# Notebook: a nanobody against a YCII-related domain-containing protein from Clostridia

The target is a YCII-related domain-containing protein from Clostridia, possibly one domain of a longer sequence. The binder is a nanobody.

Target sequence: MKCWNVLVTVHGATPPRGRATVGIGYIIKTDTAEDAKRKALDCAKLTQIQHPRKYRNATFTVEDSNVKEF

Starting nanobody: QVQLQESGGGLVQPGGSLRLSCAASGDISRIDVVGWYRQAPGHQRELVAVKISEDLTYYTESVKGRFTISRDNARKMVYLQMNSLKPEDTAVYYCNARLLSGAGKGGPGRAYWGQGTQVTVSS

Folding the sequences together gives this model.
């Protein structure tokens, strides 16, 4: 098991003042970067379901450069 | 279009069990996330359980350990096994499905709701 920082980019939400985009960071324990990316996207789906007013029409992506082992 | 139909509700004594079923039909190939919500009279609809993936399932705190969501893709069914039922669980239960938003993306595809099935837990 490895530890990953994954930054999920949020589309369709208003960025905080001084930022170009909205992002959500997740810490994922898993064996591969690809599995970390998939799990982080799943976590974003849950976050949206838990906070529907904030993320009502949001979509999510993960750039490979935003999947970082630590 | 996706259609969802709940069944399995009814009247049960405290401590009892029920299994809710949700049959999905129509263009179901893109169903991504499945869940159960409930609404008691005078309350807002609340999330009960959601199955995001094989590895990620969420339950609201008041049902954790008592309720189990499951999905049978071959039979196009979603289930909610409800054990150790309490009067506080009395509500109309709604099945919910969200479609994929696009390849490699999370977030909302179109969401569909069932018509609801009544669960009543009373002595």
């Amino acid at each position: 098991m490895k530890c990953w920082n994954v930054l999920v980019t949020v589309h369709g939400a208003t960025p905080p003042r001084g930022r170009a985009t909205v992002g959500i960071g997740y810490i994922i324990k898993t064996d591969t970067a690809e599995d970390a990316k998939r799990k982080a996207l799943d976590c974003a789906k849950l976050t949206q379901i838990q906070h529907p007013r904030k993320y009502r029409n949001a979509t999510f992506t993960v750039e490979d450069s935003n999947v970082k082992e630590f | 279009q996706v259609q969802l139909q709940e069944s399995g509700g009814g009247l049960v004594q405290p401590g009892g069990s029920l299994r809710l079923s949700c049959a999905a039909s129509g263009d179901i190939s893109r169903i991504d996330v499945v869940g159960w919500y409930r609404q008691a009279p005078g309350h807002q609809r609340e999330l009960v359980a959601v199955k995001i993936s094989e590895d990620l399932t969420y339950y609201t705190e008041s049902v954790k350990g008592r309720f189990t969501i499951s999905r049978d893709n071959a039979r196009k069914m979603v289930y909610l096994q409800m054990n150790s039922l309490k009067p506080e669980d009395t509500a109309v239960y709604y099945c919910n499905a969200r479609l994929l938003s696009g390849a490699g993306k999370g977030g909302p595809g179109r969401a569909y709701w069932g018509q609801g099935t009544q669960v009543t837990v009373s002595s």

Every structure and every binding result below is a computed prediction; nothing here has been measured in a laboratory.

## V50R

The first mutation swaps a small nonpolar residue in CDR2 for a long, positively charged one. Predicted affinity is far lower, so the starting design remains the parent. In the parent, the binder's V50 only lightly touches L46 and I49, two nonpolar residues on a target helix. With R50 the model no longer settles on a placement that can be trusted, so the new contacts cannot be read. A plausible reason is that a bulky charge suits neither the limited space nor the nonpolar neighbours.

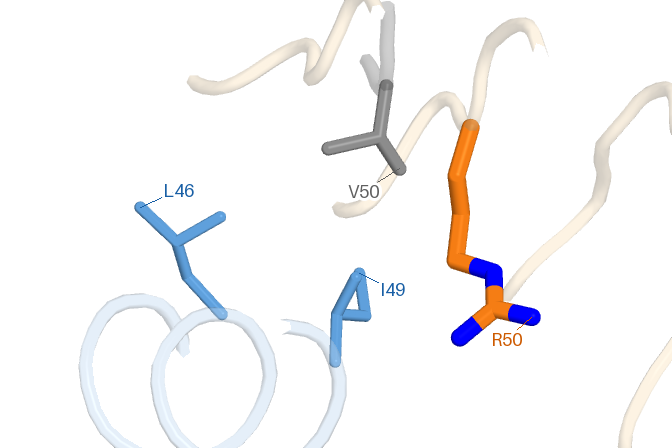
Close-up of V50R, with the old side chain in gray, the new one in orange and the target's L46 and I49 in blue. Dashes in these pictures mark polar contacts in a single prediction; some don't hold up in repeat predictions, and the text doesn't count them.

## V50W

The same CDR2 position now receives tryptophan, which is large and aromatic but uncharged. This variant also scores far below the parent, which stays unchanged. V50 makes only light contact with the target's L46 and I49, and the model gives no dependable position for W50 against them. Since tryptophan carries no charge, charge alone cannot account for the losses at this position. Size is a likely factor in both, though that remains an inference.

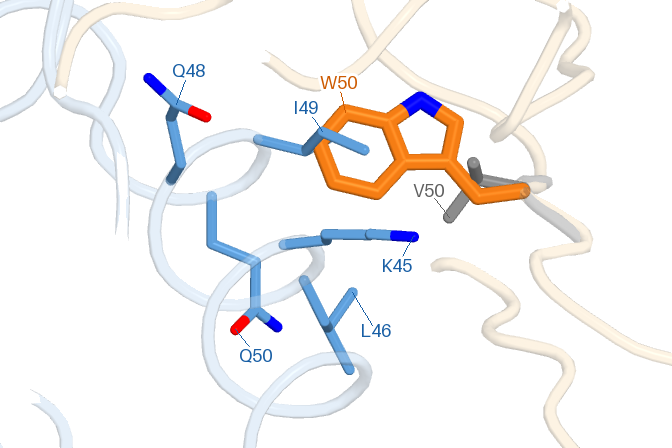
Close-up of V50W, the variant laid onto the parent's pose, with the target's K45, L46, Q48, I49 and Q50.

## I52H

Two residues further along CDR2, isoleucine becomes histidine. The result is a large predicted loss, and I52 is kept. In the parent, I52 lies against D42, K45 and L46 of the target, covering a stretch of helix with a compact nonpolar side chain. The prediction for H52 is too uncertain to show what replaces those contacts. Histidine is more polar than isoleucine, which probably makes it a poorer partner for L46 and for the nonpolar part of K45's chain.

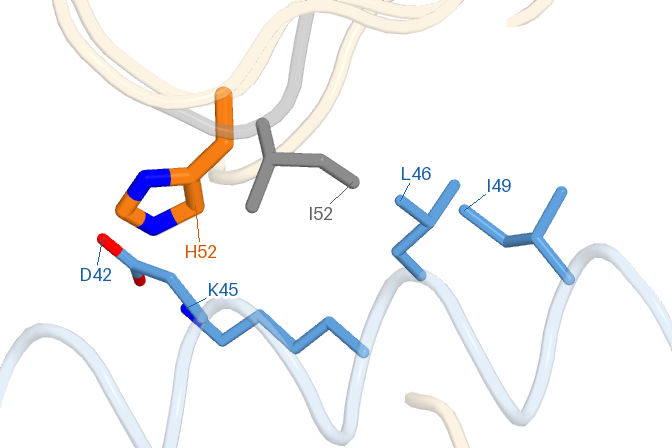
Close-up of I52H, the variant laid onto the parent's pose, with the target's D42, K45, L46 and I49.

## G106I

In CDR3, glycine gives way to isoleucine, adding a nonpolar side chain where there was none. Predicted affinity is higher, and the variant becomes the new parent, carrying I106 forward. G106 grazes T59, on a strand of the target. In this comparison I106 shows no lasting contact with the target at all, so the contacts do not explain the gain. One possibility is that the bulkier residue limits the loop's flexibility, since glycine is the most flexible residue, but nothing here tests that.

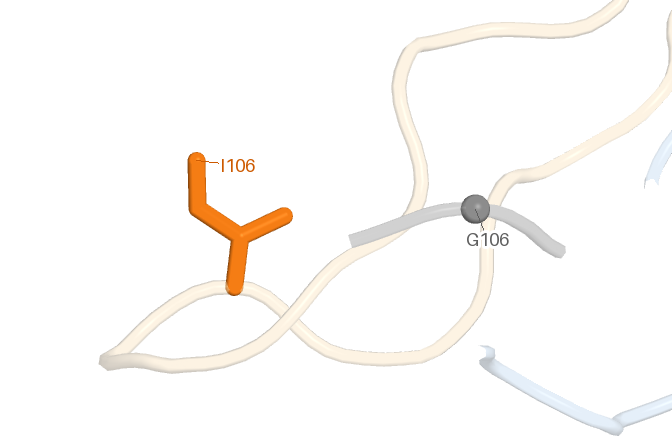
Close-up of G106I, the old binder laid onto the new pose, with no target residue close enough to be drawn.

## S53N

Serine 53, in CDR2, is exchanged for asparagine, a somewhat larger polar residue. The variant scores below the parent, which keeps S53. The hydrogen bond to the target's D42 is present before and after, so losing it is not the explanation. The surroundings do change: the binder's L56 no longer rests against D42, and the binder's D55 now sits close to D42, negative charge facing negative charge. That repulsion may contribute to the loss.

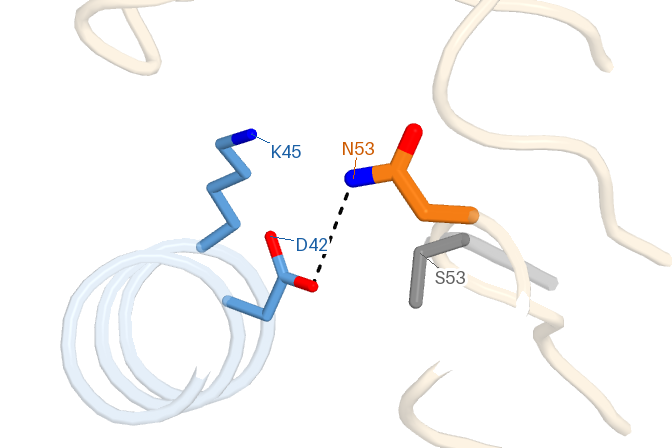
Close-up of S53N, with the target's D42 and K45.

## V33I/L56R

Two mutations arrive together: V33I in CDR1, a small enlargement, and L56R in CDR2, which trades a nonpolar side chain for a positive one. Predicted affinity drops by a large margin, and neither is carried forward. Before the change, V33 lightly touches K45 and I49 of the target, while L56 is well packed against D42, C43 and L46. Afterwards neither residue has a reliable placement. Arginine could in principle attract D42, but it would also put charge beside L46 and C43. The pair does not show which mutation does the damage.

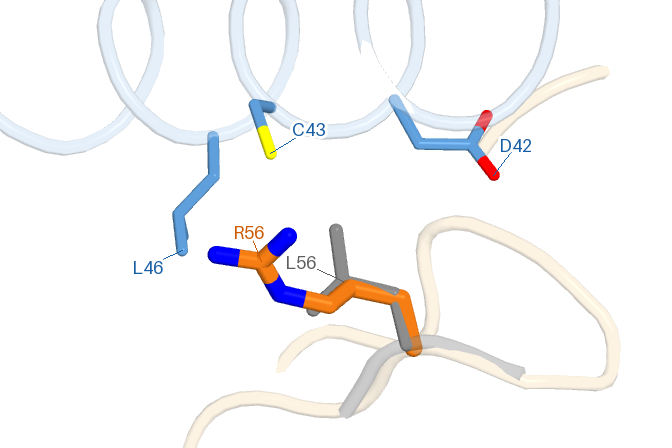
Close-up of L56R from this pair, with the target's D42, C43 and L46.

## D32S

Here a negatively charged CDR1 residue becomes a small neutral one. There is a predicted loss, and the parent retains D32. The old side chain forms a salt bridge with the target's K45; S32 makes no lasting contact with the target. The likely reason is direct: serine has no charge with which to hold a lysine.

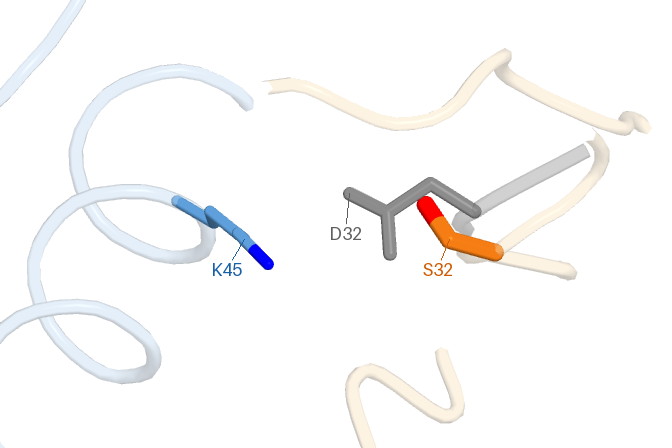
Close-up of D32S, with the target's K45.

## I52E/R98M

This variant combines I52E in CDR2 with R98M in CDR3. It falls far below the parent, so I52 and R98 both stay. I52 packs against the target's D42, K45 and L46, and R98 lies along I49. The model cannot place either replacement with confidence. Glutamate might be drawn to K45, yet it would also bring a negative charge near D42 and a polar group to L46, which may outweigh any benefit. How much R98M adds to the loss is unknown.

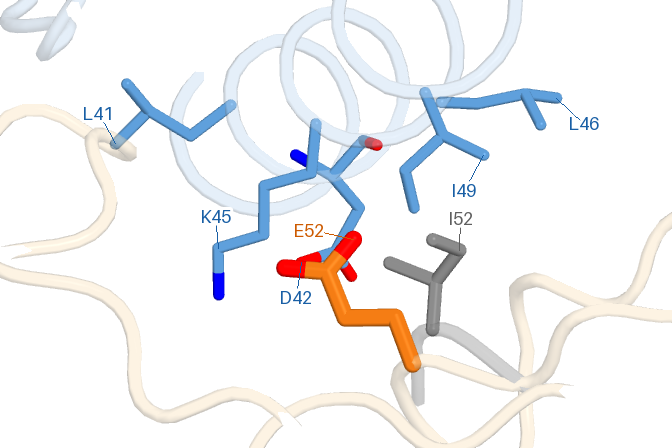
Close-up of I52E from this pair, the variant laid onto the parent's pose, with the target's L41, D42, K45, L46 and I49.

## V50W/Y58Q

Tryptophan returns at position 50, this time with Y58Q, which removes an aromatic ring elsewhere in CDR2. Predicted affinity is again far lower, and the parent does not change. V50 had only its light touch on L46 and I49, whereas Y58 packs firmly on L46. Neither new residue has a trustworthy position. V50W already brought a large loss by itself in the starting design, so this result says little about Y58Q, although glutamine does lack the aromatic surface that tyrosine offers to L46.

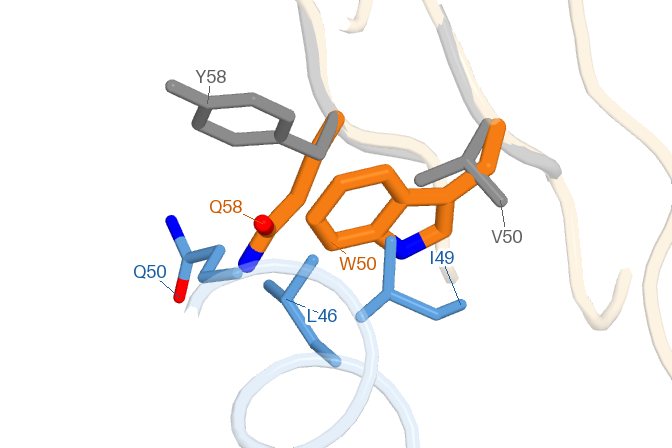
Close-up of V50W/Y58Q, the variant laid onto the parent's pose, with the target's L46, I49 and Q50.

## I52V/P108H

Two mutations are made at once: I52V trims the CDR2 side chain slightly, and P108H puts an aromatic, polar residue into CDR3. The pair scores above the parent and replaces it, so the parent now carries I106, V52 and H108. V52 keeps all of I52's contacts, with D42, K45 and L46 of the target. P108 only skimmed N57, while H108 packs on it and adds a hydrogen bond between its own backbone and that of A58, in the same target loop. The new CDR3 contacts are a reasonable candidate for the gain, but the two mutations are never tested apart.

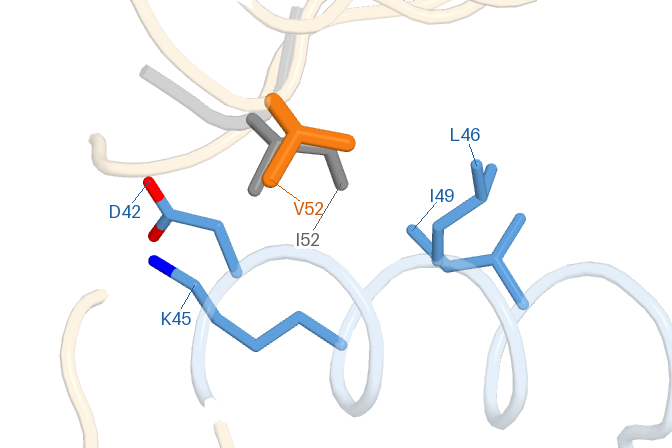
Close-up of I52V from this pair, with the target's D42, K45, L46 and I49.

## V50P

Position 50 is tried with proline, which is compact and nonpolar. Even so, the variant lands far below the parent, and V50 remains. The contacts look no poorer at first sight: P50 packs on the target's I49, V33 does too, and D32 now packs on K45. Against that, R98 loses its packing on I49. Because proline is not bulky, size cannot explain every loss at this position. Proline does restrict the backbone, and that may disturb how CDR2 is held.

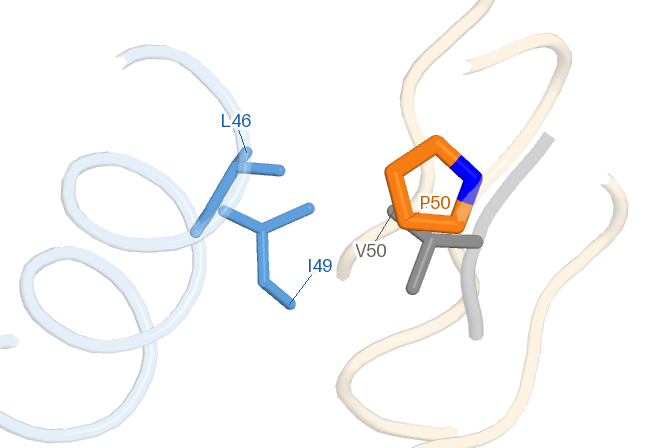
Close-up of V50P, with the target's L46 and I49.

## Y58K

An aromatic CDR2 residue is replaced by a flexible, positively charged one. The predicted loss is large, and Y58 is retained. K58 still packs on the target's L46, as the tyrosine did, and D32 gains packing on K45, but the framework residue L47 lets go of I49. A charged chain is probably a weaker match than an aromatic ring for nonpolar L46, even when both reach it.

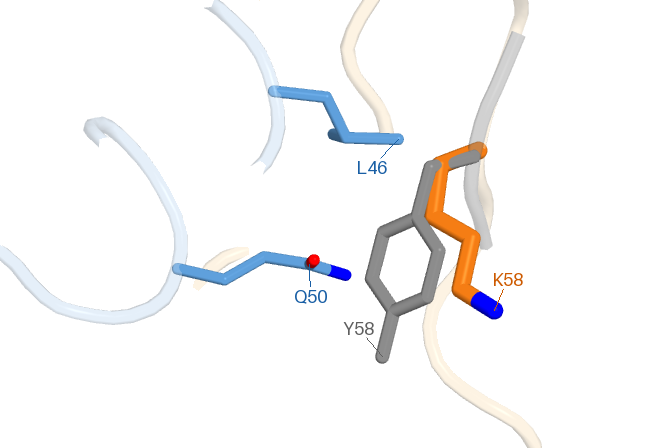
Close-up of Y58K, with the target's L46 and Q50.

## L56M/I106V

Both mutations keep the side chains nonpolar: L56M in CDR2 and I106V in CDR3. Nevertheless, predicted affinity is far lower, and the parent keeps L56 and I106. M56 still packs on the target's D42 and C43 but loses L46. V106 matches I106 contact for contact, packing on L41 and K45 and hydrogen bonding through its backbone to the backbone of F60. The visible difference is therefore at position 56, but the contacts seem too similar to explain so large a drop, and the pair cannot assign it.

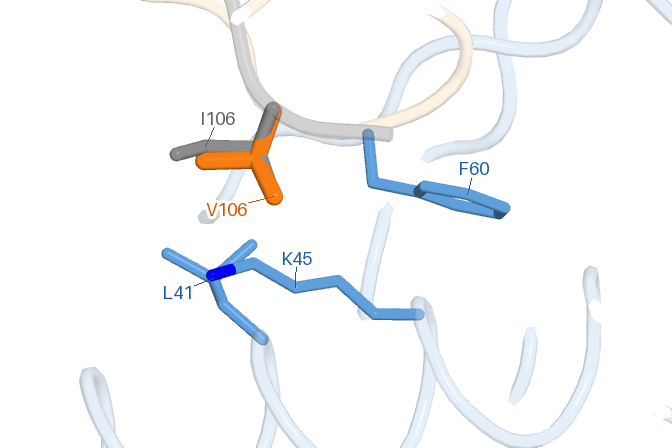
Close-up of I106V from this pair, with the target's L41, K45 and F60.

## V33L

CDR1 valine 33 becomes leucine, a slightly larger nonpolar residue. The variant scores below the parent, and V33 stays in place. V33 lightly touches K45 and I49 of the target; L33 keeps only the faint contact with I49. The chemistry is nearly unchanged, so the extra size is the likelier problem, perhaps because there is little spare room here.

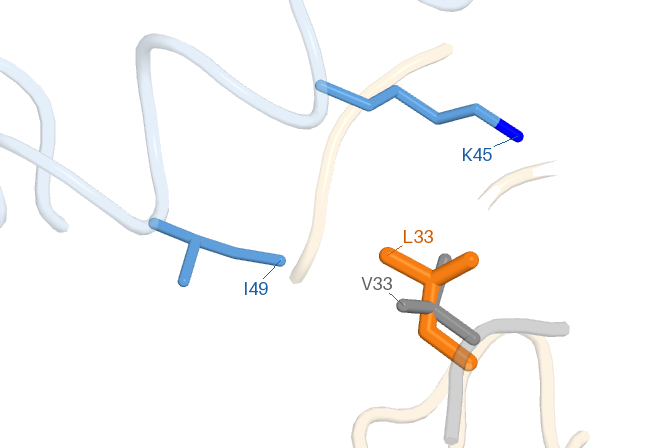
Close-up of V33L, with the target's K45 and I49.

## Y58L/I106E

This double variant takes the aromatic ring from position 58 and puts a negative charge at position 106. A large predicted loss follows, and neither mutation is kept. The parent's Y58 packs on the target's L46; its I106 packs on L41 and K45 and makes a backbone hydrogen bond with F60. No dependable placement emerges for L58 or E106. Glutamate could attract K45, but it suits nonpolar L41 poorly. The shares of the two mutations remain unknown.

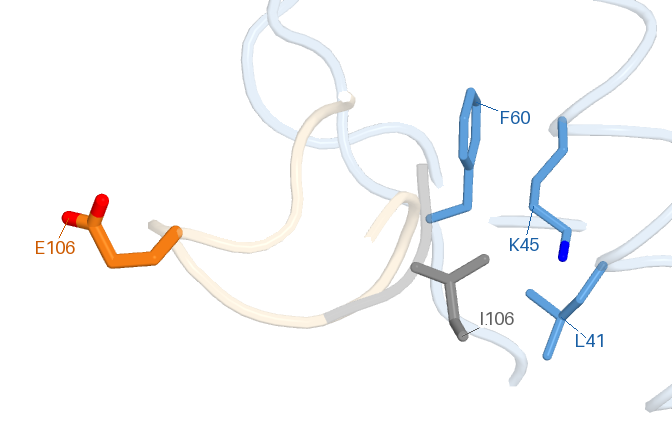
Close-up of I106E from this pair, the variant laid onto the parent's pose, with the target's L41, K45 and F60.

## D32L

Aspartate 32 is tested again, now as leucine, a larger nonpolar residue. Predicted affinity is much lower, and D32 is kept. L32 does pack on the target's K45, but the salt bridge is gone. CDR3 shifts its contacts as well: I106 loses K45, and H108 gives up its backbone hydrogen bond with A58 while gaining packing and a hydrogen bond with Q48. As with serine, the missing negative charge is the simplest explanation; touching K45 does not appear to replace pairing with it.

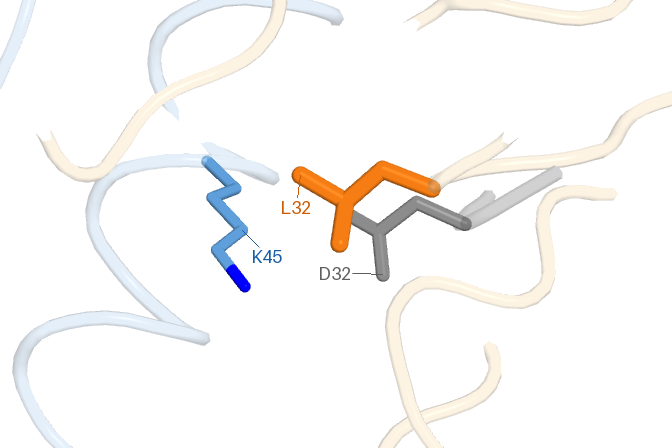
Close-up of D32L, with the target's K45.

## Y58W/R110K

One aromatic residue replaces another in CDR2, and one positive residue replaces another in CDR3. The variant comes out level with the parent, which is left as it was. W58 packs on the target's L46 just as Y58 does, and neither R110 nor K110 has a lasting contact with the target. Elsewhere, V33 packs on I49 and D55 forms a salt bridge with K39, while S53 loses its hydrogen bond to D42. These exchanges may offset one another, and the like-for-like chemistry fits a neutral result.

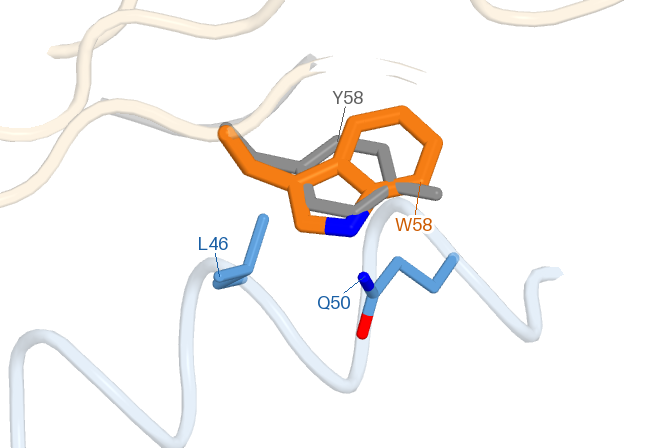
Close-up of Y58W from this pair, with the target's L46 and Q50.

## V52W

Valine 52 is replaced by tryptophan, the largest side chain. This variant scores far below the parent, and V52 stays. V52 packs compactly against the target's D42, K45 and L46, and W52 has no position the model supports. Tryptophan is nonpolar enough for L46, so its bulk is the more likely obstacle.

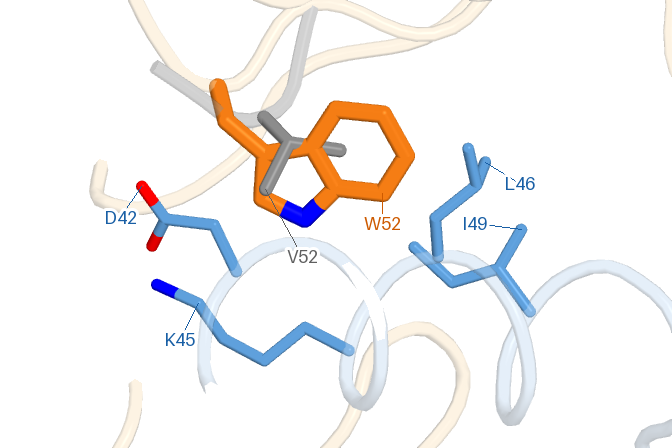
Close-up of V52W, the variant laid onto the parent's pose, with the target's D42, K45, L46 and I49.

## The final design

The overall best is the last parent: the starting nanobody with G106I, I52V and P108H. Its predicted affinity is far higher than that of the starting design, and confidence in its modelled interface is moderate.

Final nanobody: QVQLQESGGGLVQPGGSLRLSCAASGDISRIDVVGWYRQAPGHQRELVAVKVSEDLTYYTESVKGRFTISRDNARKMVYLQMNSLKPEDTAVYYCNARLLSGAGKIGHGRAYWGQGTQVTVSS

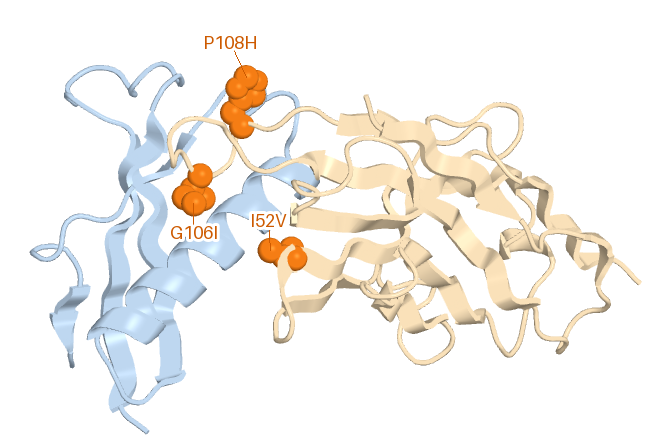
The whole final complex, with the target in pale blue, the binder in pale orange and the side chains that differ from the start as orange spheres.

## What this target wants from a binder

The predictions favor a binder that lays a compact, mostly nonpolar CDR2 along the target helix residues D42, K45, L46 and I49, with charge used sparingly and in specific places.

Position 52 favors a small branched nonpolar residue. Valine and isoleucine both pack there, while histidine and tryptophan each bring large predicted losses, as does glutamate in a pair. Position 50 favors valine: arginine, tryptophan and proline all fare far worse, so both bulk and a restricted backbone are best avoided. Position 33 also seems to prefer valine, since leucine loses ground on its own.

Position 58 calls for an aromatic residue against L46. Tyrosine serves, tryptophan appears equivalent in a pair, and lysine does much worse. Leucine at position 56 packs on D42, C43 and L46; arginine and methionine both appear in losing pairs, so the preference is suggestive rather than isolated.

Position 32 needs a negative charge to pair with K45, as neither serine nor leucine makes up for it. At position 53, serine is favored over asparagine, even though both can hydrogen bond to D42. Negative charge near D42 calls for care: in the final model, D55 sits close to it but also forms a salt bridge with R38.

In CDR3, isoleucine at 106 is favored over glycine, and in later models it packs on L41 and K45. Valine and glutamate there were tried only alongside other mutations. Histidine at 108 reaches N57 and A58, but its benefit is not separated from that of V52. L47, R98 and K105 also touch the target in the final model, at I49, I49 and T59 respectively. Their preferences remain open, because L47 and K105 were never changed and R98 was changed only in a pair.